Substitutions in an antibody Fv designed against Hfq

The target was the RNA-binding protein Hfq from Aquifex aeolicus.

Target sequence: MPYKLQESFLNTARKKRVKVSVYLVNGVRLQGRIRSFDLFTILLEDGKQQTLVYKHAITTIVPHERLEIEFEEAGVPGQG

Starting Fv, with VH and VL each numbered sequentially: VH: EVQLVQSGAEVKKPGASVKVSCKASGYTFTSYFMHWVRQAPGQGLEWIGYIYPYLGFTTYRRKFQGRVTMTADTSTSTVYMELSSLRSEDTAVYYCARESGVPNSHALEYWGQGTLVTVSS VL: DVQVTQSPSSLSASVGDRVTITCRSSQSVINPFGQIPFSWYLHKPGKAPQLLIYEASKRASGVPDRFSGSGSGTDFTLTISSLQPEDFATYYCQQASLFPSTFGQGTKVEIK

A model of the two together, with the target as the first chain:
């Protein structure tokens, strides 16, 4: 169980404050920055406006710039 | 100033393909979605799809899926739209249009001059 | 697909007239942020379309004050408060919230 691609992608985009496009299953495209996420959800922001998006409602997340993704092992506490 | 300059008019036979170019200038090419919209004679505007040039990410309207391909050449700041298996109902003026930088407006702020594609036997 | 019904299909008007054009979307176009990706365009034959209004009510850069937009959800209005000679054109609305993006069929504004 050494890989966490989804977590690494989301965390890199969050830390670097990269603008993303989030595509929903109902056909909506949202542009914003990832503020936070957990196992099931992503908190997406556009300025002061926020929405909590359930991961199961997402088809694709497109970063607006190339991400240099840091792959981290599960359960490494305090590493940041 | 932002400019979108498209390639010239084309005449094609049914079954052929056409590739229309759209050269962008006056802004950071890779930072904006580029859309394609067409207008057939006597008809309104029809959205075809878009490309995000930085990554080449595309989304197409379902009726064009399988027949349309959009590409971007960042070295020349040019977007291309190729439409294959042409039919007479594909006769239209094809426009490229740059999406606004205002997040989530998805407005088409700057437009190319249009390219007439005529499909006839 | 979201259907956008624009009315009227055409109208005749004189310079100085107040003109009102409406669009109805078959579904609400309000996105999860509460934003309204709804736009209006002006189109003259042989010219590129020109953005007039975005986010339902905001004028694009360089667009005169006589153009105004209103509405939310499903019902939208473009108003030209005092029609000018350069305003005779076809007007299109567009919803860009739901895939695929769709335009109204257009309203041709002709000189009376």
């Amino acid at each position: 169980m050494p890989y966490k691609l989804q977590e690494s992608f989301l965390n890199t985009a969050r830390k670097k404050r990269v603008k993303v496009s989030v595509y929903l299953v109902n056909g909506v495209r949202l542009q914003g920055r990832i503020r936070s996420f957990d196992l099931f959800t992503i908190l997406l922001e556009d300025g002061k406006q926020q929405t909590l998006v359930y991961k199961h409602a997402i088809t694709t997340i497109v970063p607006h710039e190339r991400l240099e993704i840091e792959f981290e092992e599960a359960g490494v506490p305090g590493q940041g | 100033e932002v400019q979108l300059v498209q390639s010239g008019a084309e005449v094609k036979k049914p079954g052929a393909s056409v590739k229309v170019s759209c050269k962008a200038s006056g802004y950071t090419f890779t930072s904006y979605f580029m859309h394609w919209v067409r207008q057939a004679p006597g008809q309104g505007l029809e959205w075809i799809g878009y490309i995000y040039p930085y990554l080449g990410f595309t989304t197409y309207r379902r009726k064009f899926q399988g027949r349309v391909t959009m590409t971007a050449d960042t070295s020349t700041s040019t977007v291309y739209m190729e439409l294959s298996s042409l039919r007479s109902e594909d006769t239209a003026v094809y426009y490229c249009a740059r999406e606004s930088g205002v997040p989530n407006s998805h407005a088409l702020e700057y437009w190319g001059q249009g390219t007439l594609v005529t499909v006839s036997s | 697909d979201v259907q956008v019904t624009q009315s009227p299909s055409s109208l005749s008007a004189s310079v100085g007239d107040r003109v009102t054009i409406t669009c109805r979307s078959s579904q609400s176009v309000i996105n999860p942020f509460g934003q309204i990706p709804f736009s209006w365009y002006l189109h003259k034959p042989g010219k590129a379309p020109q953005l007039l209004i975005y986010e339902a009510s905001k004028r694009a850069s360089g667009v005169p004050d006589r153009f105004s937009g209103s509405g939310s959800g499903t019902d939208f209005t473009l108003t030209i408060s005092s029609l000018q000679p350069e305003d005779f054109a076809t007007y299109y609305c567009q919803q860009a919230s739901l895939f695929p993006s769709t335009f109204g069929q257009g309203t041709k504004v002709e000189i009376k």

All structures and binding outcomes here came from computational prediction, not from measurement.

The first candidate, VH Tyr52Ser, was predicted to diminish binding sharply relative to the starting design, which served as the template. In CDR-H2, the tyrosine had rested against Hfq His64 and hydrogen-bonded to its backbone. Serine keeps a hydroxyl but lacks the ring and the reach, which may explain the loss, although the new complex could not be modelled reliably.

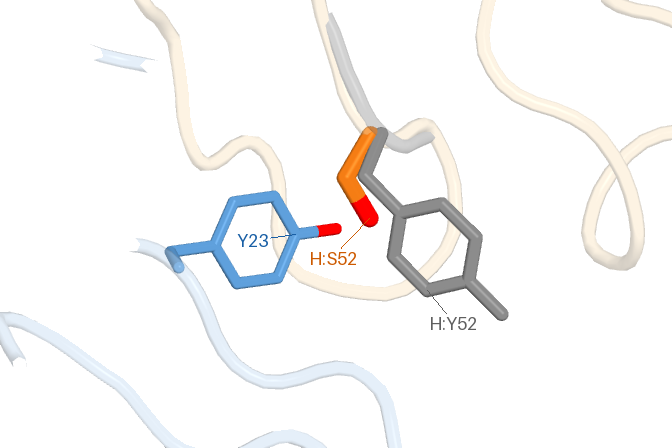
VH Tyr52Ser with the old binder laid onto the new pose, showing the old side chain in gray, the new one in orange and Hfq Tyr23 in blue. Throughout, dashed lines are the polar contacts of just the one model drawn; a bond that most other predictions lack is treated as absent in the text.

VL Phe33Leu was computed to be highly unfavorable. This CDR-L1 phenylalanine had nestled among Hfq Leu30, Leu44, Glu45, Asp46, Gln49, Gln50 and Thr51, whereas the leucine variant had no dependable placement. Both residues are hydrophobic, so the broad, flat ring probably mattered. The template kept phenylalanine.

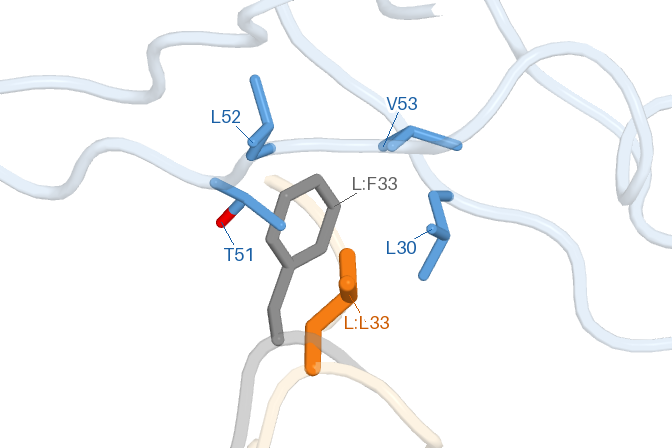
VL Phe33Leu beside Hfq Leu30, Thr51, Leu52 and Val53, with the old binder overlaid on the new pose.

In the same loop, VL Asn31Leu greatly diminished predicted binding and was dropped. Either side chain touched Hfq Leu30, but contacts disappeared elsewhere: VL Pro32 with Hfq Thr51, VL Phe33 with Hfq Glu45, and the packing of VH His106 against Hfq Arg29. Asparagine often shapes loops through its polar amide, so it may have helped position its neighbors.

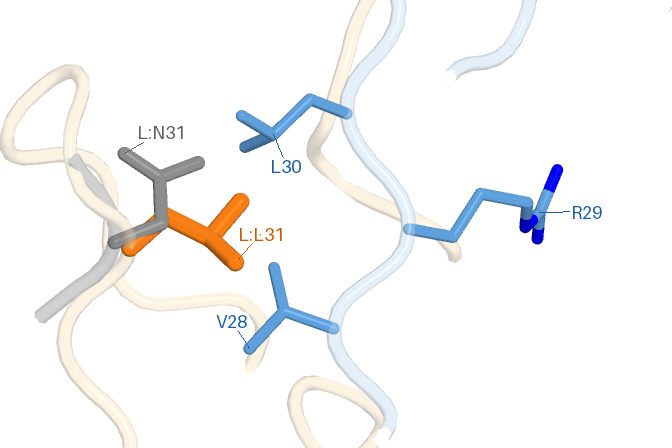
VL Asn31Leu with Hfq Val28, Arg29 and Leu30.

The computed effect of VH Phe33Gln, in CDR-H1, was strongly unfavorable. Phenylalanine had lain against Hfq Arg29. Glutamine instead met Hfq Val28 and hydrogen-bonded to the Arg29 backbone, and the Fv sat differently on the target. Aromatic rings pair well with arginine, and losing that pairing may have unsettled the original arrangement. The template was unchanged.

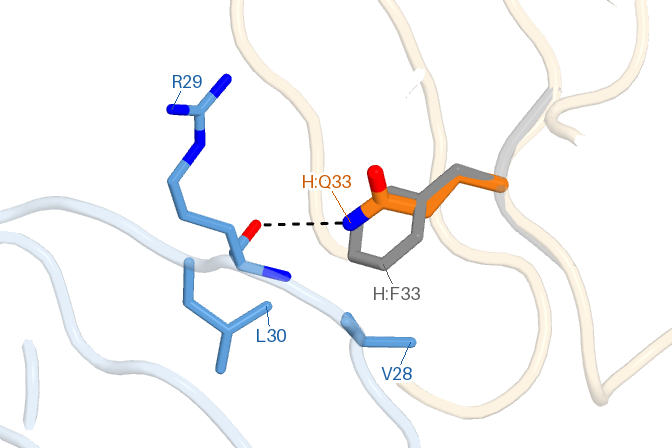
VH Phe33Gln near Hfq Val28, Arg29 and Leu30, with the old binder superimposed on the new pose.

VH Tyr54Ala was predicted to diminish binding severely and was also set aside. This CDR-H2 tyrosine had covered Hfq His64, Glu65 and Arg66, a stretch of loop that alanine's methyl group could hardly span. Lost surface contact is the likely cause, but the modelled complex was too uncertain to show what remained.

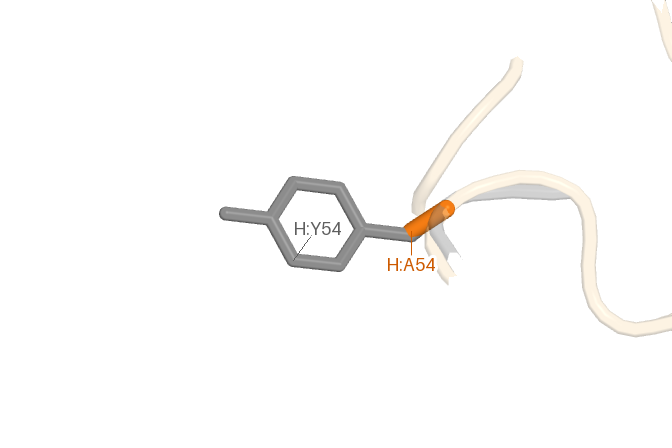
VH Tyr54Ala with the old binder laid onto the new pose and no Hfq residue close enough to draw.

With VH Tyr50Phe, predicted binding was essentially unchanged. The CDR-H2 tyrosine had hydrogen-bonded to Hfq Tyr23 and Arg29 while leaning on Arg29. Phenylalanine gave up those bonds but packed against both residues, and VL Pro32 gained contact with Hfq Val28. The hydroxyl thus seemed dispensable when the ring remained. With no gain, the template retained tyrosine.

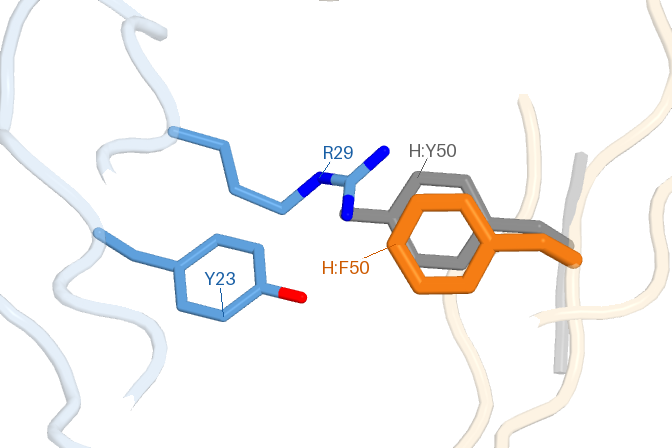
VH Tyr50Phe with Hfq Tyr23 and Arg29.

VH Phe57Tyr, also in CDR-H2, was computed to be neutral and was not adopted. Both rings lay against Hfq Tyr23 and Val62. The added hydroxyl found no hydrogen-bond partner on the target, suggesting that the shared ring did the work.

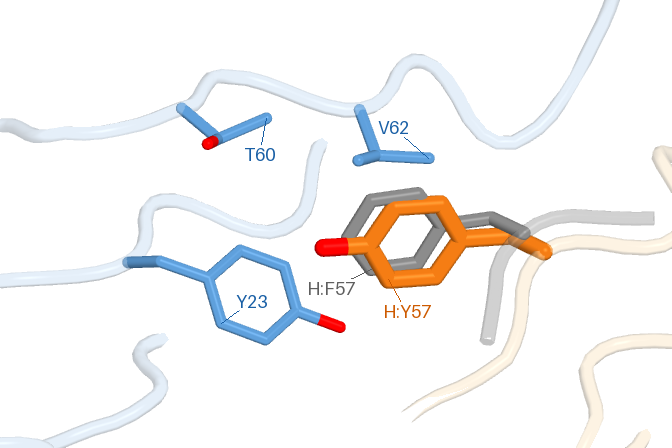
VH Phe57Tyr alongside Hfq Tyr23, Thr60 and Val62.

In CDR-H3, VH Asn104Ser was computed to be very unfavorable. Asparagine had packed against Hfq Gln31 and formed hydrogen bonds to that residue's backbone and to Hfq Asp46. An amide can both donate and accept such bonds, and the shorter serine probably could not bridge the same partners, though its contacts could not be assigned with confidence. Asparagine stayed.

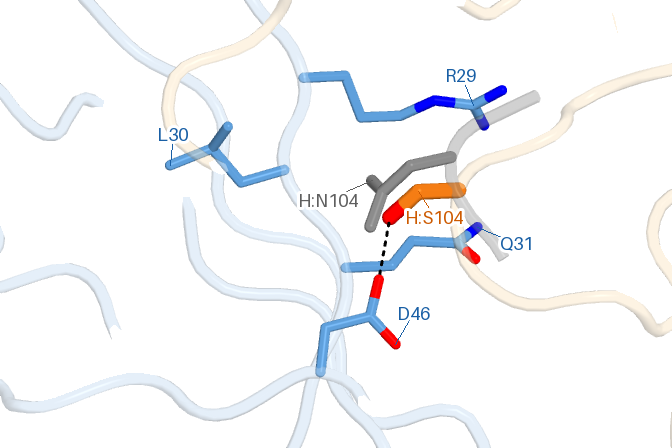
VH Asn104Ser with Hfq Arg29, Leu30, Gln31 and Asp46.

VH Leu55Ile was predicted to boost binding, and this candidate became the template. At this CDR-H2 position, leucine had touched Hfq Pro63, while isoleucine touched Hfq Glu65. VH Tyr52 also lost its hydrogen bond to the Hfq His64 backbone. Isoleucine branches closer to the main chain and may have fitted this target loop better, but the contacts alone did not explain the gain.

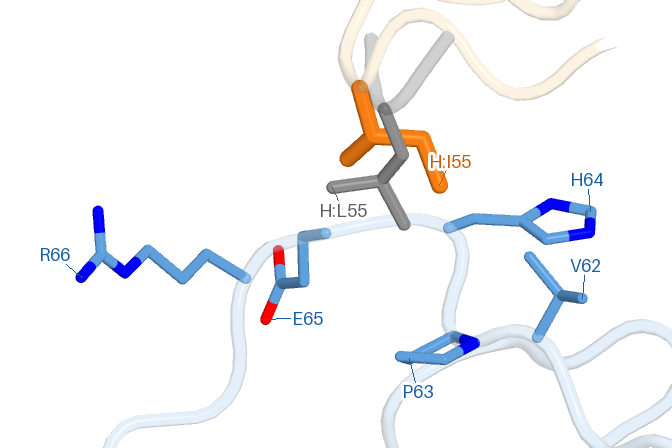
VH Leu55Ile beside Hfq Val62, Pro63, His64, Glu65 and Arg66.

Against the new template, VL Ser97Tyr in CDR-L3 made little difference to predicted binding. Serine had only grazed Hfq Gly27, Val28 and Arg29, whereas tyrosine settled against Val28. Elsewhere, VH Phe33 gained packing with Hfq Arg29, VH Tyr54 did so with Hfq His64, and VH Tyr52 recovered its backbone bond. However, VH Ile55 left Hfq Glu65, and VH His106 lost packing and a hydrogen bond with Hfq Arg29. These changes apparently offset one another, and serine was retained.

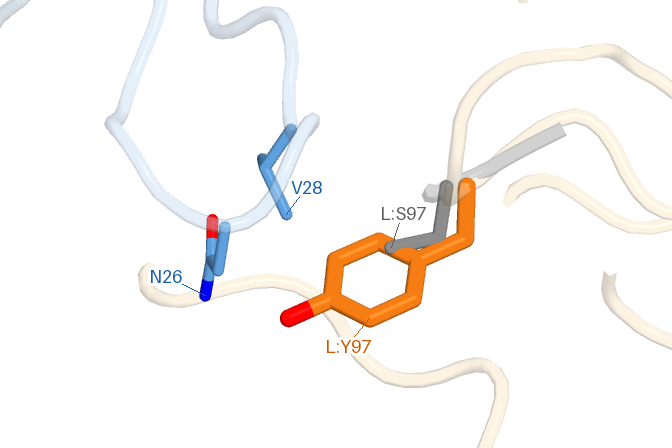
VL Ser97Tyr with Hfq Asn26 and Val28.

At the adjacent position, VL Leu98Arg was computed to be slightly favorable and joined VH Ile55 in the template. Leucine had rested on Hfq Val28, while arginine hydrogen-bonded to the backbone of Hfq Asn26. A long, flexible donor is well suited to reaching a loop's backbone, which may have contributed to the small advantage.

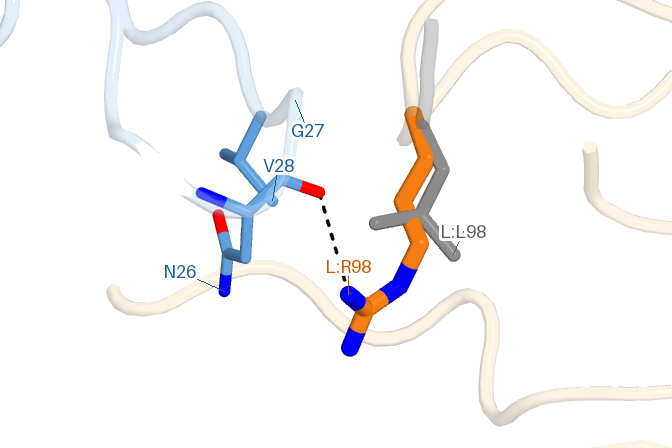
VL Leu98Arg near Hfq Asn26, Gly27 and Val28.

Predicted binding held about steady with VH His35Gln, which was not carried forward. In CDR-H1, histidine and glutamine alike only brushed Hfq Arg29, consistent with a peripheral role. Hydrogen bonds from VH Glu99 to Hfq Gln31 and from VH His106 to the Hfq Arg29 backbone disappeared without evident cost.

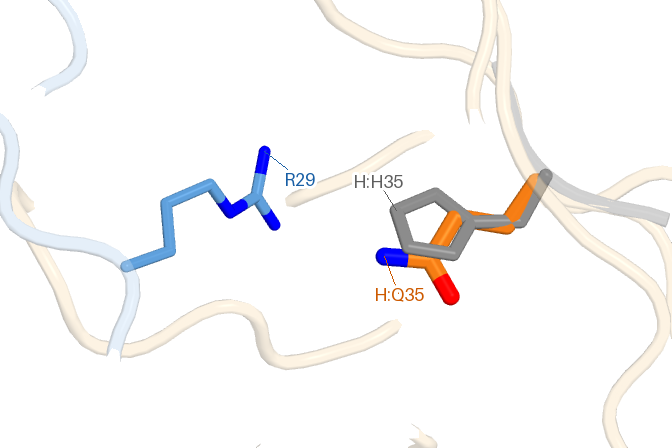
VH His35Gln with Hfq Arg29.

VL Arg98Val was computed to be roughly neutral, so arginine remained. Valine gave up the bond to the Hfq Asn26 backbone and sat against Hfq Gly27. Meanwhile, VH Tyr50 gained a hydrogen bond to Hfq Arg29, and the VL Ser97 backbone bonded to the Arg29 backbone. These may have compensated, suggesting that arginine's bond was replaceable.

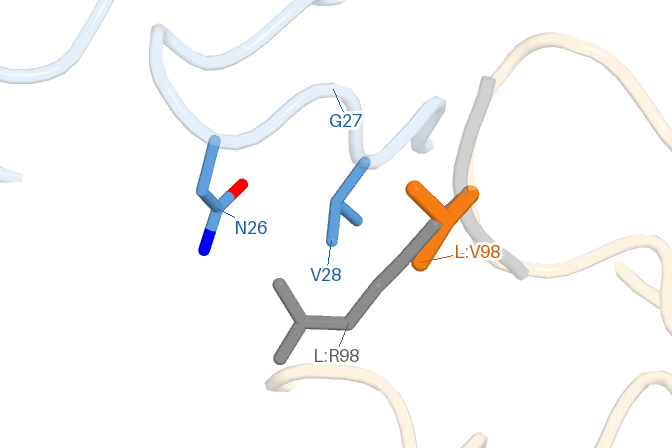
VL Arg98Val beside Hfq Asn26, Gly27 and Val28.

The CDR-H3 substitution VH Pro103Thr was predicted to boost binding and entered the template. Proline had contacted Hfq Asp46. Threonine kept that contact, added packing against Hfq Lys19 and Gln31, and hydrogen-bonded to Lys19. The main chains of VL Ser97 and Hfq Arg29 also formed a hydrogen bond, while VH Glu99 lost its bond to Hfq Gln31. A hydroxyl plausibly suited this polar patch better than proline's ring, and a less constrained backbone may have helped.

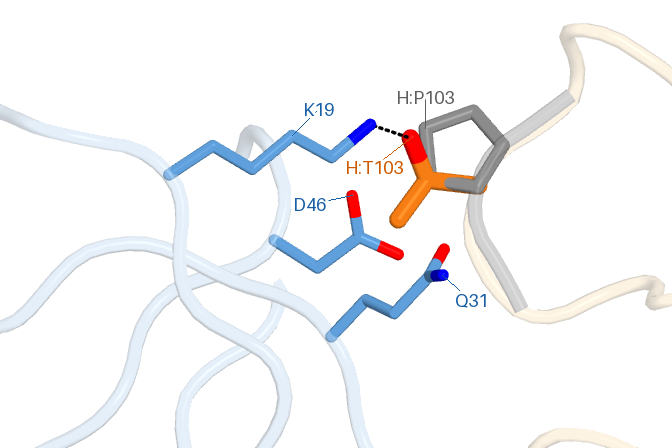
VH Pro103Thr with Hfq Lys19, Gln31 and Asp46.

The best design overall carried VH Leu55Ile + VL Leu98Arg + VH Pro103Thr. Together, these substitutions were predicted to boost binding greatly over the start, with a confidently modelled interface.

Final sequence: VH: EVQLVQSGAEVKKPGASVKVSCKASGYTFTSYFMHWVRQAPGQGLEWIGYIYPYIGFTTYRRKFQGRVTMTADTSTSTVYMELSSLRSEDTAVYYCARESGVTNSHALEYWGQGTLVTVSS VL: DVQVTQSPSSLSASVGDRVTITCRSSQSVINPFGQIPFSWYLHKPGKAPQLLIYEASKRASGVPDRFSGSGSGTDFTLTISSLQPEDFATYYCQQASRFPSTFGQGTKVEIK

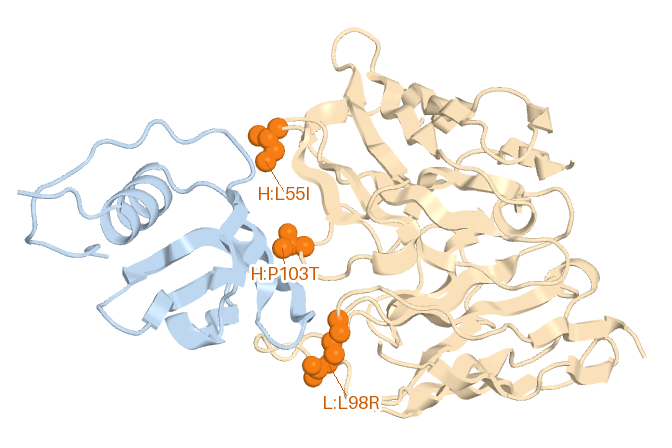
The whole final complex, with Hfq in pale blue, the Fv in pale orange and the side chains from VH Leu55Ile + VL Leu98Arg + VH Pro103Thr as orange spheres.

For this face of Hfq, the predictions favored aromatic anchors: VL Phe33 among target residues Leu30, Leu44 to Asp46 and Gln49 to Thr51; VH Phe33 against Hfq Arg29; and VH Tyr52 and Tyr54 along Hfq His64 and Glu65. Either phenylalanine or tyrosine served at VH positions 50 and 57, near Hfq Tyr23. Beside Hfq Glu65, isoleucine was preferred to leucine at VH position 55.

The predictions also favored polar side chains of suitable reach, VH Thr103 and Asn104, facing Hfq Lys19, Gln31 and Asp46. At VL position 98, arginine had a slight edge over leucine, and valine did about as well as arginine. Other modelled contacts were never tested by substitution: the VH Glu99 salt bridge and VH His106 hydrogen bonds to Hfq Arg29, the bonds from VL Gln35 to Hfq Asp46 and Gln49, and the backbone bond between VL Phe99 and Hfq Gly27.

By these predictions, the changes to avoid are replacing the aromatic anchors with smaller, nonaromatic residues, shortening VH Asn104, and exchanging VL Asn31 for a hydrophobic leucine.